Interviewer: What chemical problem does this site pose?

Designer: The target, a DUF2262 domain-containing protein from Betaproteobacteria, presents strands and loops where greasy side chains mingle with polar and charged ones. Our nanobody must cover the former without stranding the latter. All structures and binding effects here come from computation, not measurement.

Interviewer: Here are the sequences, numbered sequentially along each chain rather than by an antibody scheme.

Target: MFDFLRQRRFEDSELGQFTRVRTMWFPVKTQDCLCVSMEGGKEQPSSEVVEVARRLLREPNHLVQAAESFVRSHDGAQEFIAGHGELVCDGFTVYESGKFSVEFSLTGWADAMITVPFEGSEPCAVSLGD

Starting nanobody: QVQLVETGGGLVQAGGSLRLSCAASGNIIIIYFMGWFRQAPGKQRELVAAIASNGYKIYADSVKGRFTISRDNTKGSVYLQMNSLKPEDTAVYYCAAKIVSEDVGLKAYWGRGTQVTVSS

Backbone model:
Amino acid sequence: MFDFLRQRRFEDSELGQFTRVRTMWFPVKTQDCLCVSMEGGKEQPSSEVVEVARRLLREPNHLVQAAESFVRSHDGAQEFIAGHGELVCDGFTVYESGKFSVEFSLTGWADAMITVPFEGSEPCAVSLGD
Amino acid sequence: QVQLVETGGGLVQAGGSLRLSCAASGNIIIIYFMGWFRQAPGKQRELVAAIASNGYKIYADSVKGRFTISRDNTKGSVYLQMNSLKPEDTAVYYCAAKIVSEDVGLKAYWGRGTQVTVSS
């Protein structure tokens, strides 16, 4: 008897295939494009979360630029980034609430994770981790 | 468990070449970012070259034109071709990557490093 539960899969006609690890759905195939990860239950992300993810990937640039500017003007983030290369946008995380964050990494510090949550179309905070 | 293993280090004369390889293994779903860092004795670890999640390649100024980074997505491997080596390139070279794994989701990983020694 084979076991199809080896990897949970969710497929969206626009976003492609996803697999779940813990509370997050991650894209299975990525190219040189932005990735969207979605918080969701064991069966699939909610339709609201999926629609937010679709909307983000249709026109991402202004959100990414707003997030980057916010990070560069943030005092704590400036210290965190200094001397560690360039910011690189990895994509978005969409939460079950329907809110989202923009995710950055640093070319000079592979462990660095910089998360910029949004309220509507405006960045509102910077979370720094490693 | 996800592991990164570097190979290809060694002793070489100035002007020589080496090719470093880094292989990722484990329950890997996606590899987003991979790069090479180096650390000489008494110095801070520094970026050498990286392939960002958007496929963009970055090089430290000190290695531009001499080093080439490449990636084999089918093998989950990254390579650093190092030409025209100088004594100043002597360091331990580390592979680093951001990886989504079945066990933990998205996390950054480092290899144990491989020694490169360039004699004058």

What about histidine in place of Ser53 in CDR2, with threonine in place of Lys98 in CDR3?

Designer: That mutant is expected to be a weaker binder. Ser53 only grazes the target, while Lys98 rests on the target's Ser105 and hydrogen-bonds to its Ala112 backbone. Threonine may be too short for that, but the mutant has no reliable pose, and either edit could be responsible.

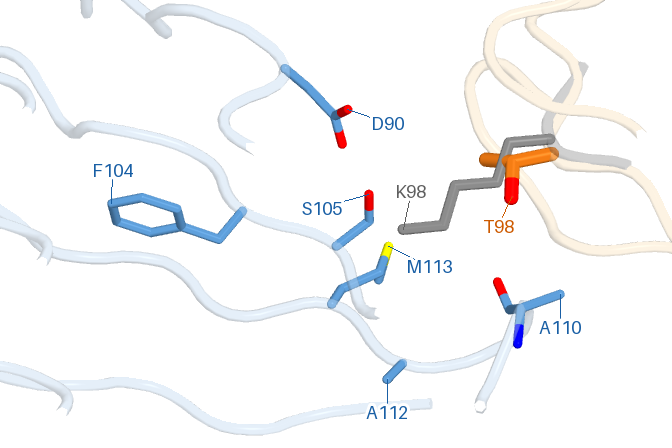
Threonine (orange) in place of Lys98 (gray), overlaid on the earlier pose, with target residues including Ser105 and Ala112 in blue. Only one of the repeated predictions is pictured each time, with dashes for its possible hydrogen bonds; the text follows the consensus of the predictions, so the two can differ.

Interviewer: And aspartate in place of Tyr32, in CDR1?

Designer: It is predicted to be damaging. Tyrosine lies against the target's Cys35, and a small, charged side chain plausibly covers that spot poorly. With no trustworthy pose for the mutant, that remains an inference.

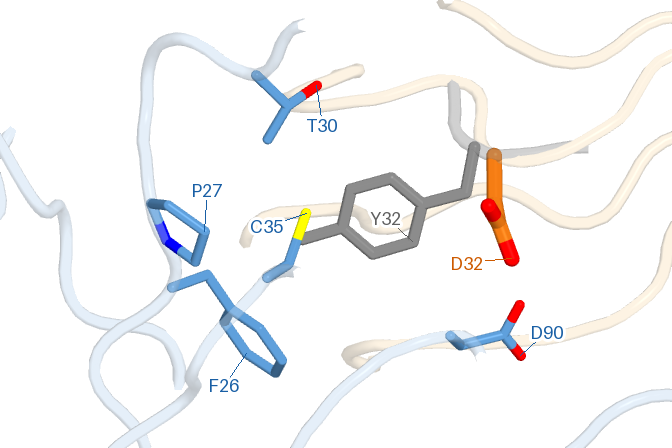
Aspartate in place of Tyr32, overlaid on the earlier pose, with target Cys35 and Asp90.

Interviewer: What does arginine in place of Tyr56 do?

Designer: It is expected to help greatly. This CDR2 tyrosine makes no lasting contact, whereas arginine forms a salt bridge with Glu86 in a target loop. Its length and positive charge seem to put an idle position to work. This becomes the best design so far.

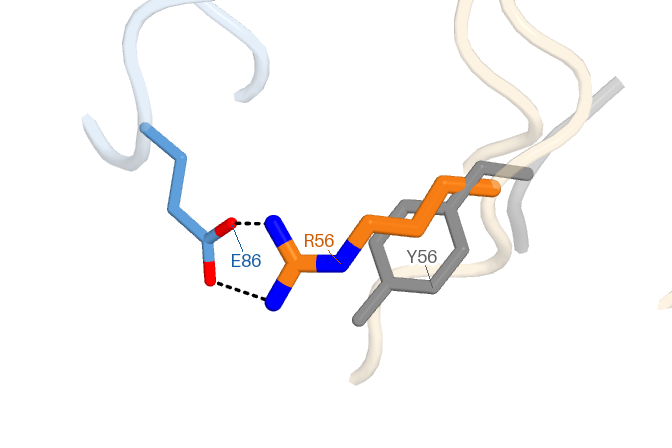
Arginine in place of Tyr56, with target Glu86.

Interviewer: Suppose it then gets serine in place of Arg56 and, in CDR3, leucine in place of Gly105?

Designer: The mutant is far less likely to bind, by the model. The salt bridge disappears, and leucine finds no steady partner where glycine brushed the target's Val21. The pose shifts, and binder Ser53 loses a hydrogen bond to target Asp90. I suspect the missing charge, though the edits aren't separated.

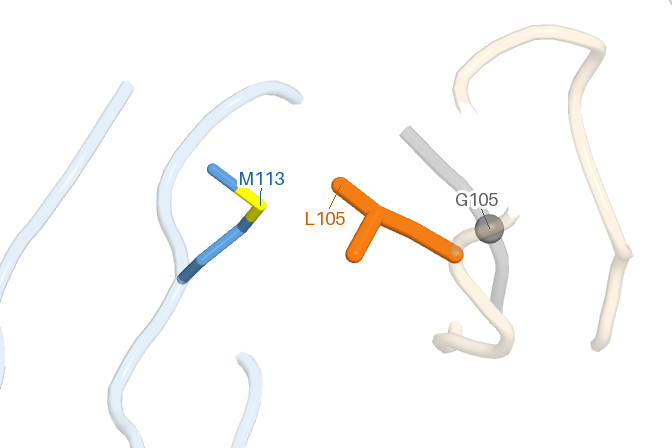
Leucine in place of Gly105, with target Met113 and the old binder overlaid on the new pose.

Interviewer: How about arginine in place of Lys98, by itself?

Designer: That is predicted to be highly damaging. Both residues bond to the target's Ala112 backbone, and arginine adds its Ala110 backbone. But lysine's hydrogen bond to target Ser105 and packing on target Met113 go, as do CDR1 contacts with target Cys35 and Asp90. The broader tip apparently fits less well despite the same charge.

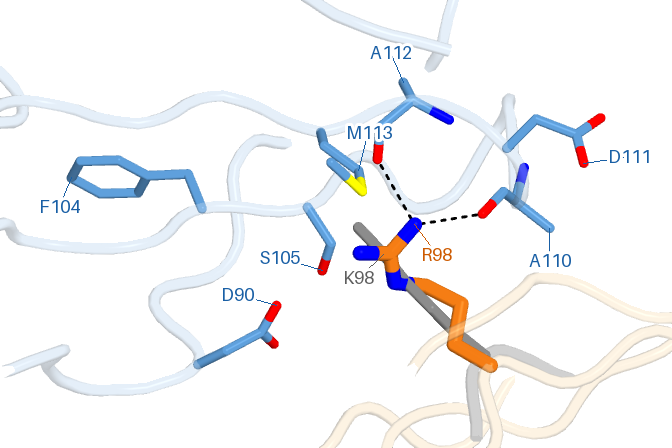
Arginine in place of Lys98, with target Ser105, Ala110, Ala112 and Met113.

Interviewer: And glycine in place of Lys98, with isoleucine in place of Ser101?

Designer: Expect a much weaker binder. Ser101, in CDR3, merely skims the target's Val21, but glycine has no side chain to supply lysine's hydrogen bonds. That is a plausible cause, although no dependable pose emerges and isoleucine may contribute.

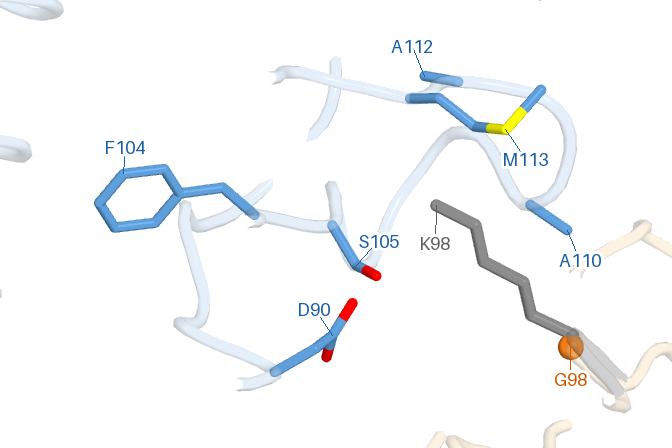
Glycine in place of Lys98, overlaid on the earlier pose, with target Ser105, Ala112 and Met113.

Interviewer: What happens with valine in place of Ile29 and threonine in place of Ala52?

Designer: The pair is expected to hurt badly. In CDR1, isoleucine packs against the target's Thr19, Phe26 and Val28, while valine hardly reaches its Val21. In CDR2, threonine loses alanine's contact with target Val88, perhaps because a branched side chain fits awkwardly. Binder Lys98 also loses its bond to target Ser105. Neither edit can be blamed alone.

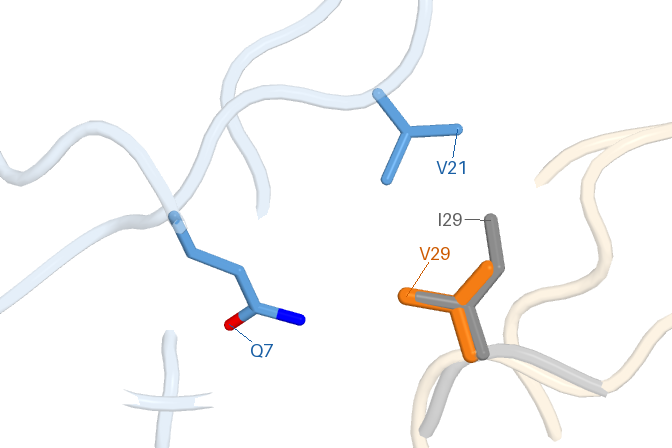
Valine in place of Ile29, with target Gln7 and Val21 and the old binder overlaid on the new pose.

Interviewer: Take valine in place of Ile30, with serine in place of Asn54.

Designer: Together they are predicted to be advantageous. Valine gives up isoleucine's packing on the target's Pro27 and Cys35, but serine settles against its Leu34, where asparagine made only glancing contacts nearby. Binder Tyr32 gains a hydrogen bond to target Ser37, and binder Ser53 trades its bond to target Asp90 for a backbone pairing with target Cys33. Smaller side chains may let both loops seat better. Both edits join the best design so far.

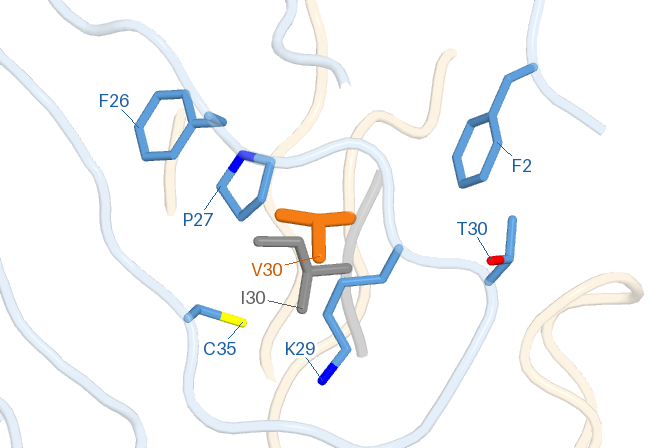
Valine in place of Ile30, with target Phe26, Pro27 and Cys35.

Interviewer: What of tyrosine in place of Phe33, plus tyrosine in place of Arg56?

Designer: By the model, that mutant is less likely to bind. Phe33, in CDR1, lies across the target's Ser105, Thr107 and Ala110, and tyrosine exchanges that packing for a hydrogen bond to the Thr107 backbone. Position 56 again loses its salt bridge. New hydrogen bonds elsewhere apparently don't compensate.

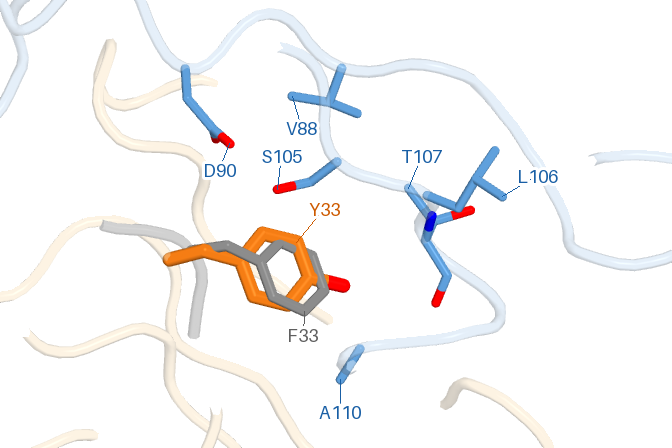
Tyrosine in place of Phe33, with target Ser105, Thr107 and Ala110.

Interviewer: And valine in place of Ile29 combined with leucine in place of Gly105?

Designer: This mutant is expected to be a stronger binder. Valine keeps isoleucine's contact with the target's Val21 and exchanges its Thr19 for Phe26. Leucine lies against target Arg22, probably along its hydrocarbon stem, where glycine had no stable contact. Binder framework residues Asn73 and Thr74 also gain packing. Each edit appeared earlier in a losing pair, so the accompanying changes seem to matter. Both enter the best design so far.

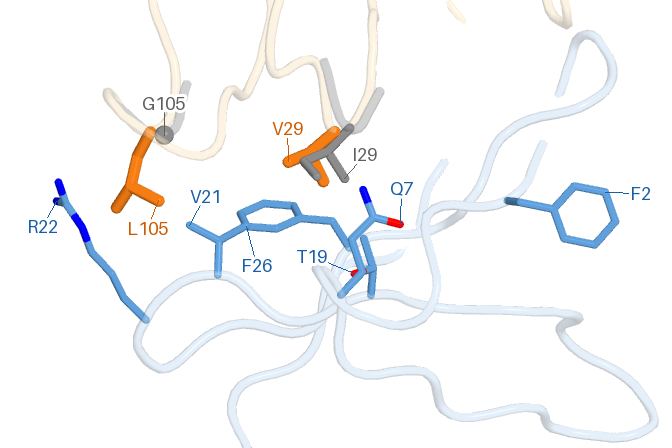
Valine in place of Ile29 and leucine in place of Gly105, with target Val21, Arg22 and Phe26.

Interviewer: How does lysine in place of Val29 fare, with alanine in place of Ser53?

Designer: It is predicted to be severely damaging. Lysine touches the target's Thr19 and Val21 but leaves its Phe26, bringing charge to a largely greasy patch. Alanine keeps the backbone pairing with target Cys33 but loses serine's bond to target Lys29. Binder Tyr32 also lets go of target Ser37. Either edit might account for the decline.

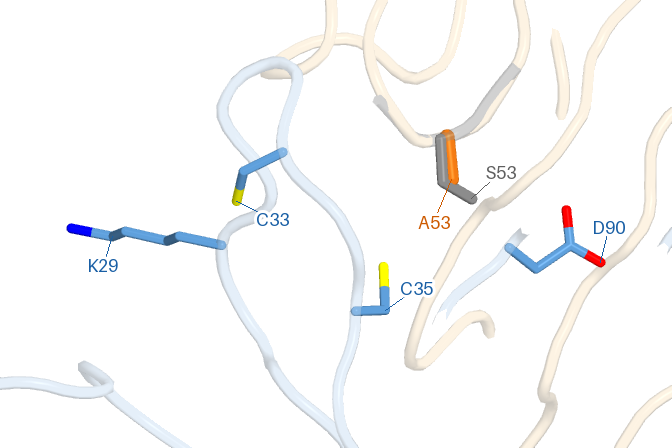
Alanine in place of Ser53, with target Lys29, Cys33 and Asp90.

Interviewer: What about glycine in place of Ser54 and methionine in place of Leu105?

Designer: They are expected to hurt considerably. Glycine loses serine's packing on the target's Leu34. Methionine keeps target Arg22 and adds Val21, Met24 and Phe26, while binder Val29 loses its hold on Val21 and Phe26. Methionine may be competing for that patch, or glycine may loosen CDR2.

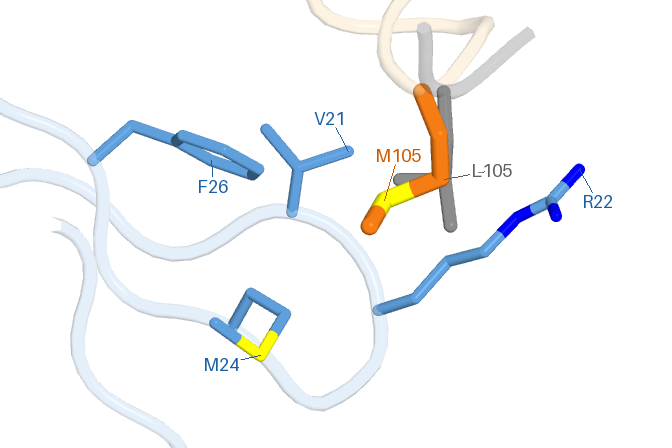
Methionine in place of Leu105, with target Val21, Arg22, Met24 and Phe26.

Interviewer: And tryptophan in place of Phe33, with lysine in place of Leu106?

Designer: The prediction is a weaker binder. Tryptophan hydrogen-bonds to the target's Ser105 and touches its Ala110, but abandons phenylalanine's packing on its Thr107. In CDR3, lysine exchanges leucine's contact with target Met113 for a salt bridge to target Asp90. Those polar gains seem not to repay the lost packing.

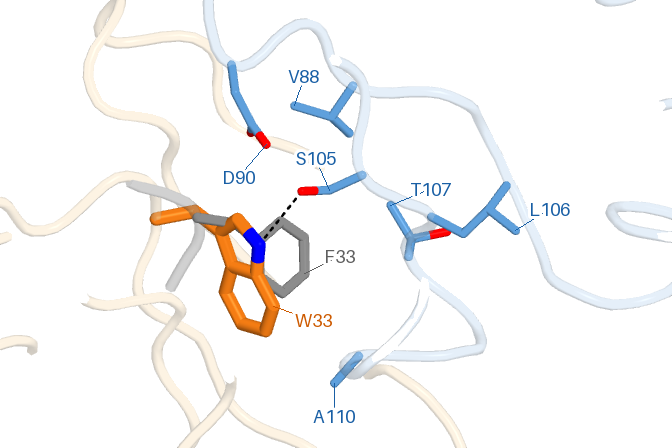
Tryptophan in place of Phe33, with target Asp90, Ser105, Thr107 and Ala110.

Interviewer: What if tryptophan in place of Phe33 comes with leucine in place of Glu102?

Designer: Binding becomes far less likely, by the model. Tryptophan makes the same exchange as before. Leucine, in CDR3, still touches the target's Gln7 but cannot keep glutamate's hydrogen bond to it. This pair can't tell us what that bond is worth.

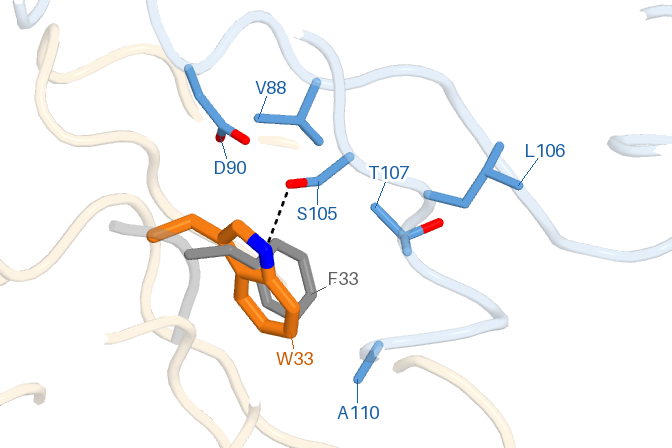
Tryptophan in place of Phe33, with target Ser105, Thr107 and Ala110.

Interviewer: And tryptophan in place of Phe33 alone?

Designer: It is predicted to be very damaging. The ring leaves the target's Ser105 and Thr107 for its Ala110. Binder Ala52 loses target Val88, and binder Ser53 loses its bond to target Lys29, as in both other tryptophan mutants. The larger ring probably disturbs how CDR2 sits.

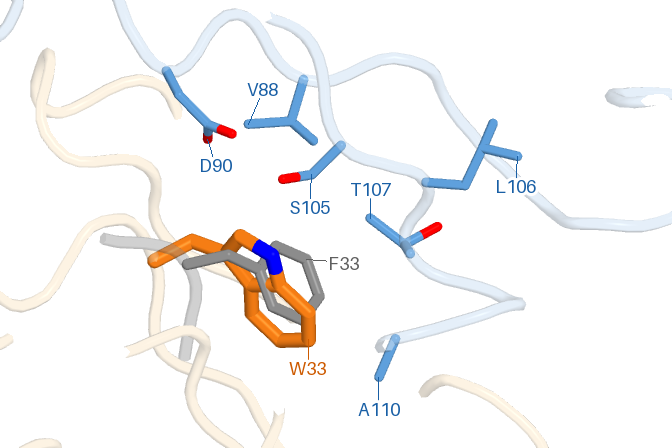
Tryptophan in place of Phe33, with target Val88, Ser105, Thr107 and Ala110.

Interviewer: What follows from methionine in place of Ile51 and arginine in place of Lys98?

Designer: The mutant is expected to be a far weaker binder. In CDR2, methionine loses isoleucine's faint contact with the target's Asp32. Arginine keeps the salt bridge lysine now makes with target Asp90, but again gains a bond to the target's Ala110 backbone while losing the one to its Ser105. That echoes arginine alone, though methionine may contribute.

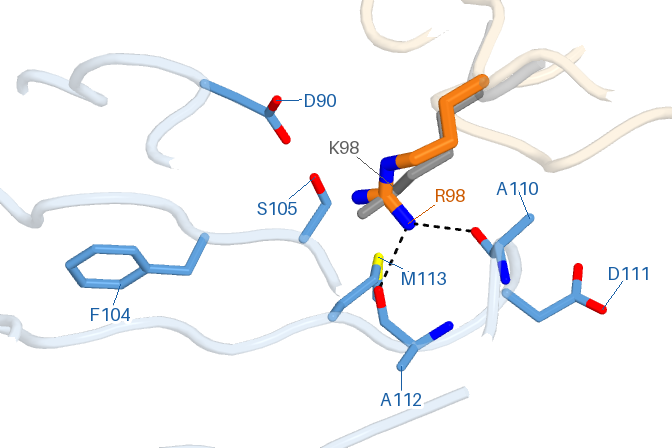
Arginine in place of Lys98, with target Asp90, Ser105, Ala110 and Ala112.

Interviewer: Which design comes out best overall?

Designer: The one carrying Val29, Val30, Ser54, Arg56 and Leu105. It is expected to be a much stronger binder than the start, and its modelled interface is confident.

Final nanobody: QVQLVETGGGLVQAGGSLRLSCAASGNIVVIYFMGWFRQAPGKQRELVAAIASSGRKIYADSVKGRFTISRDNTKGSVYLQMNSLKPEDTAVYYCAAKIVSEDVLLKAYWGRGTQVTVSS

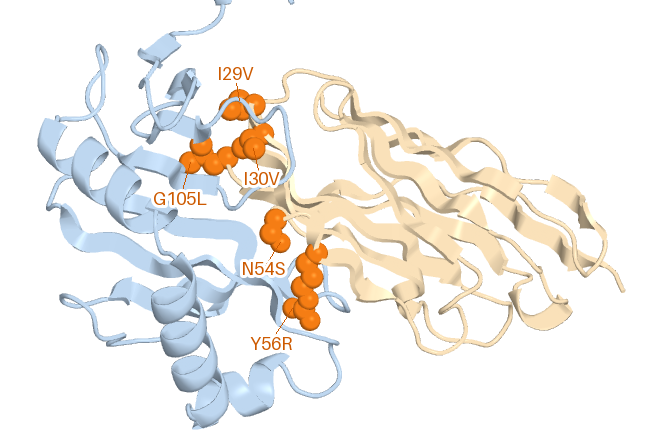
The final complex, with the target pale blue, the binder pale orange and side chains that differ from the start as orange spheres.

Interviewer: So what does this target want from a binder?

Designer: The predictions favor two positive side chains: Arg56 facing the target's Glu86, and Lys98 linking its Asp90, Ser105 and Ala112. They favor aromatic Tyr32 over its Cys35, and Phe33 on its Ser105 and Thr107.

With support only from paired edits, they also favor compact valines at 29 and 30 beside the target's Phe26, small Ala52, Ser53 and Ser54 in CDR2, and Leu105 against its Arg22.

They argue against removing the charge at 56, aspartate at 32, tryptophan at 33, and even the conservative arginine at 98. Extra contacts at one position are a poor guide when neighbouring residues lose theirs.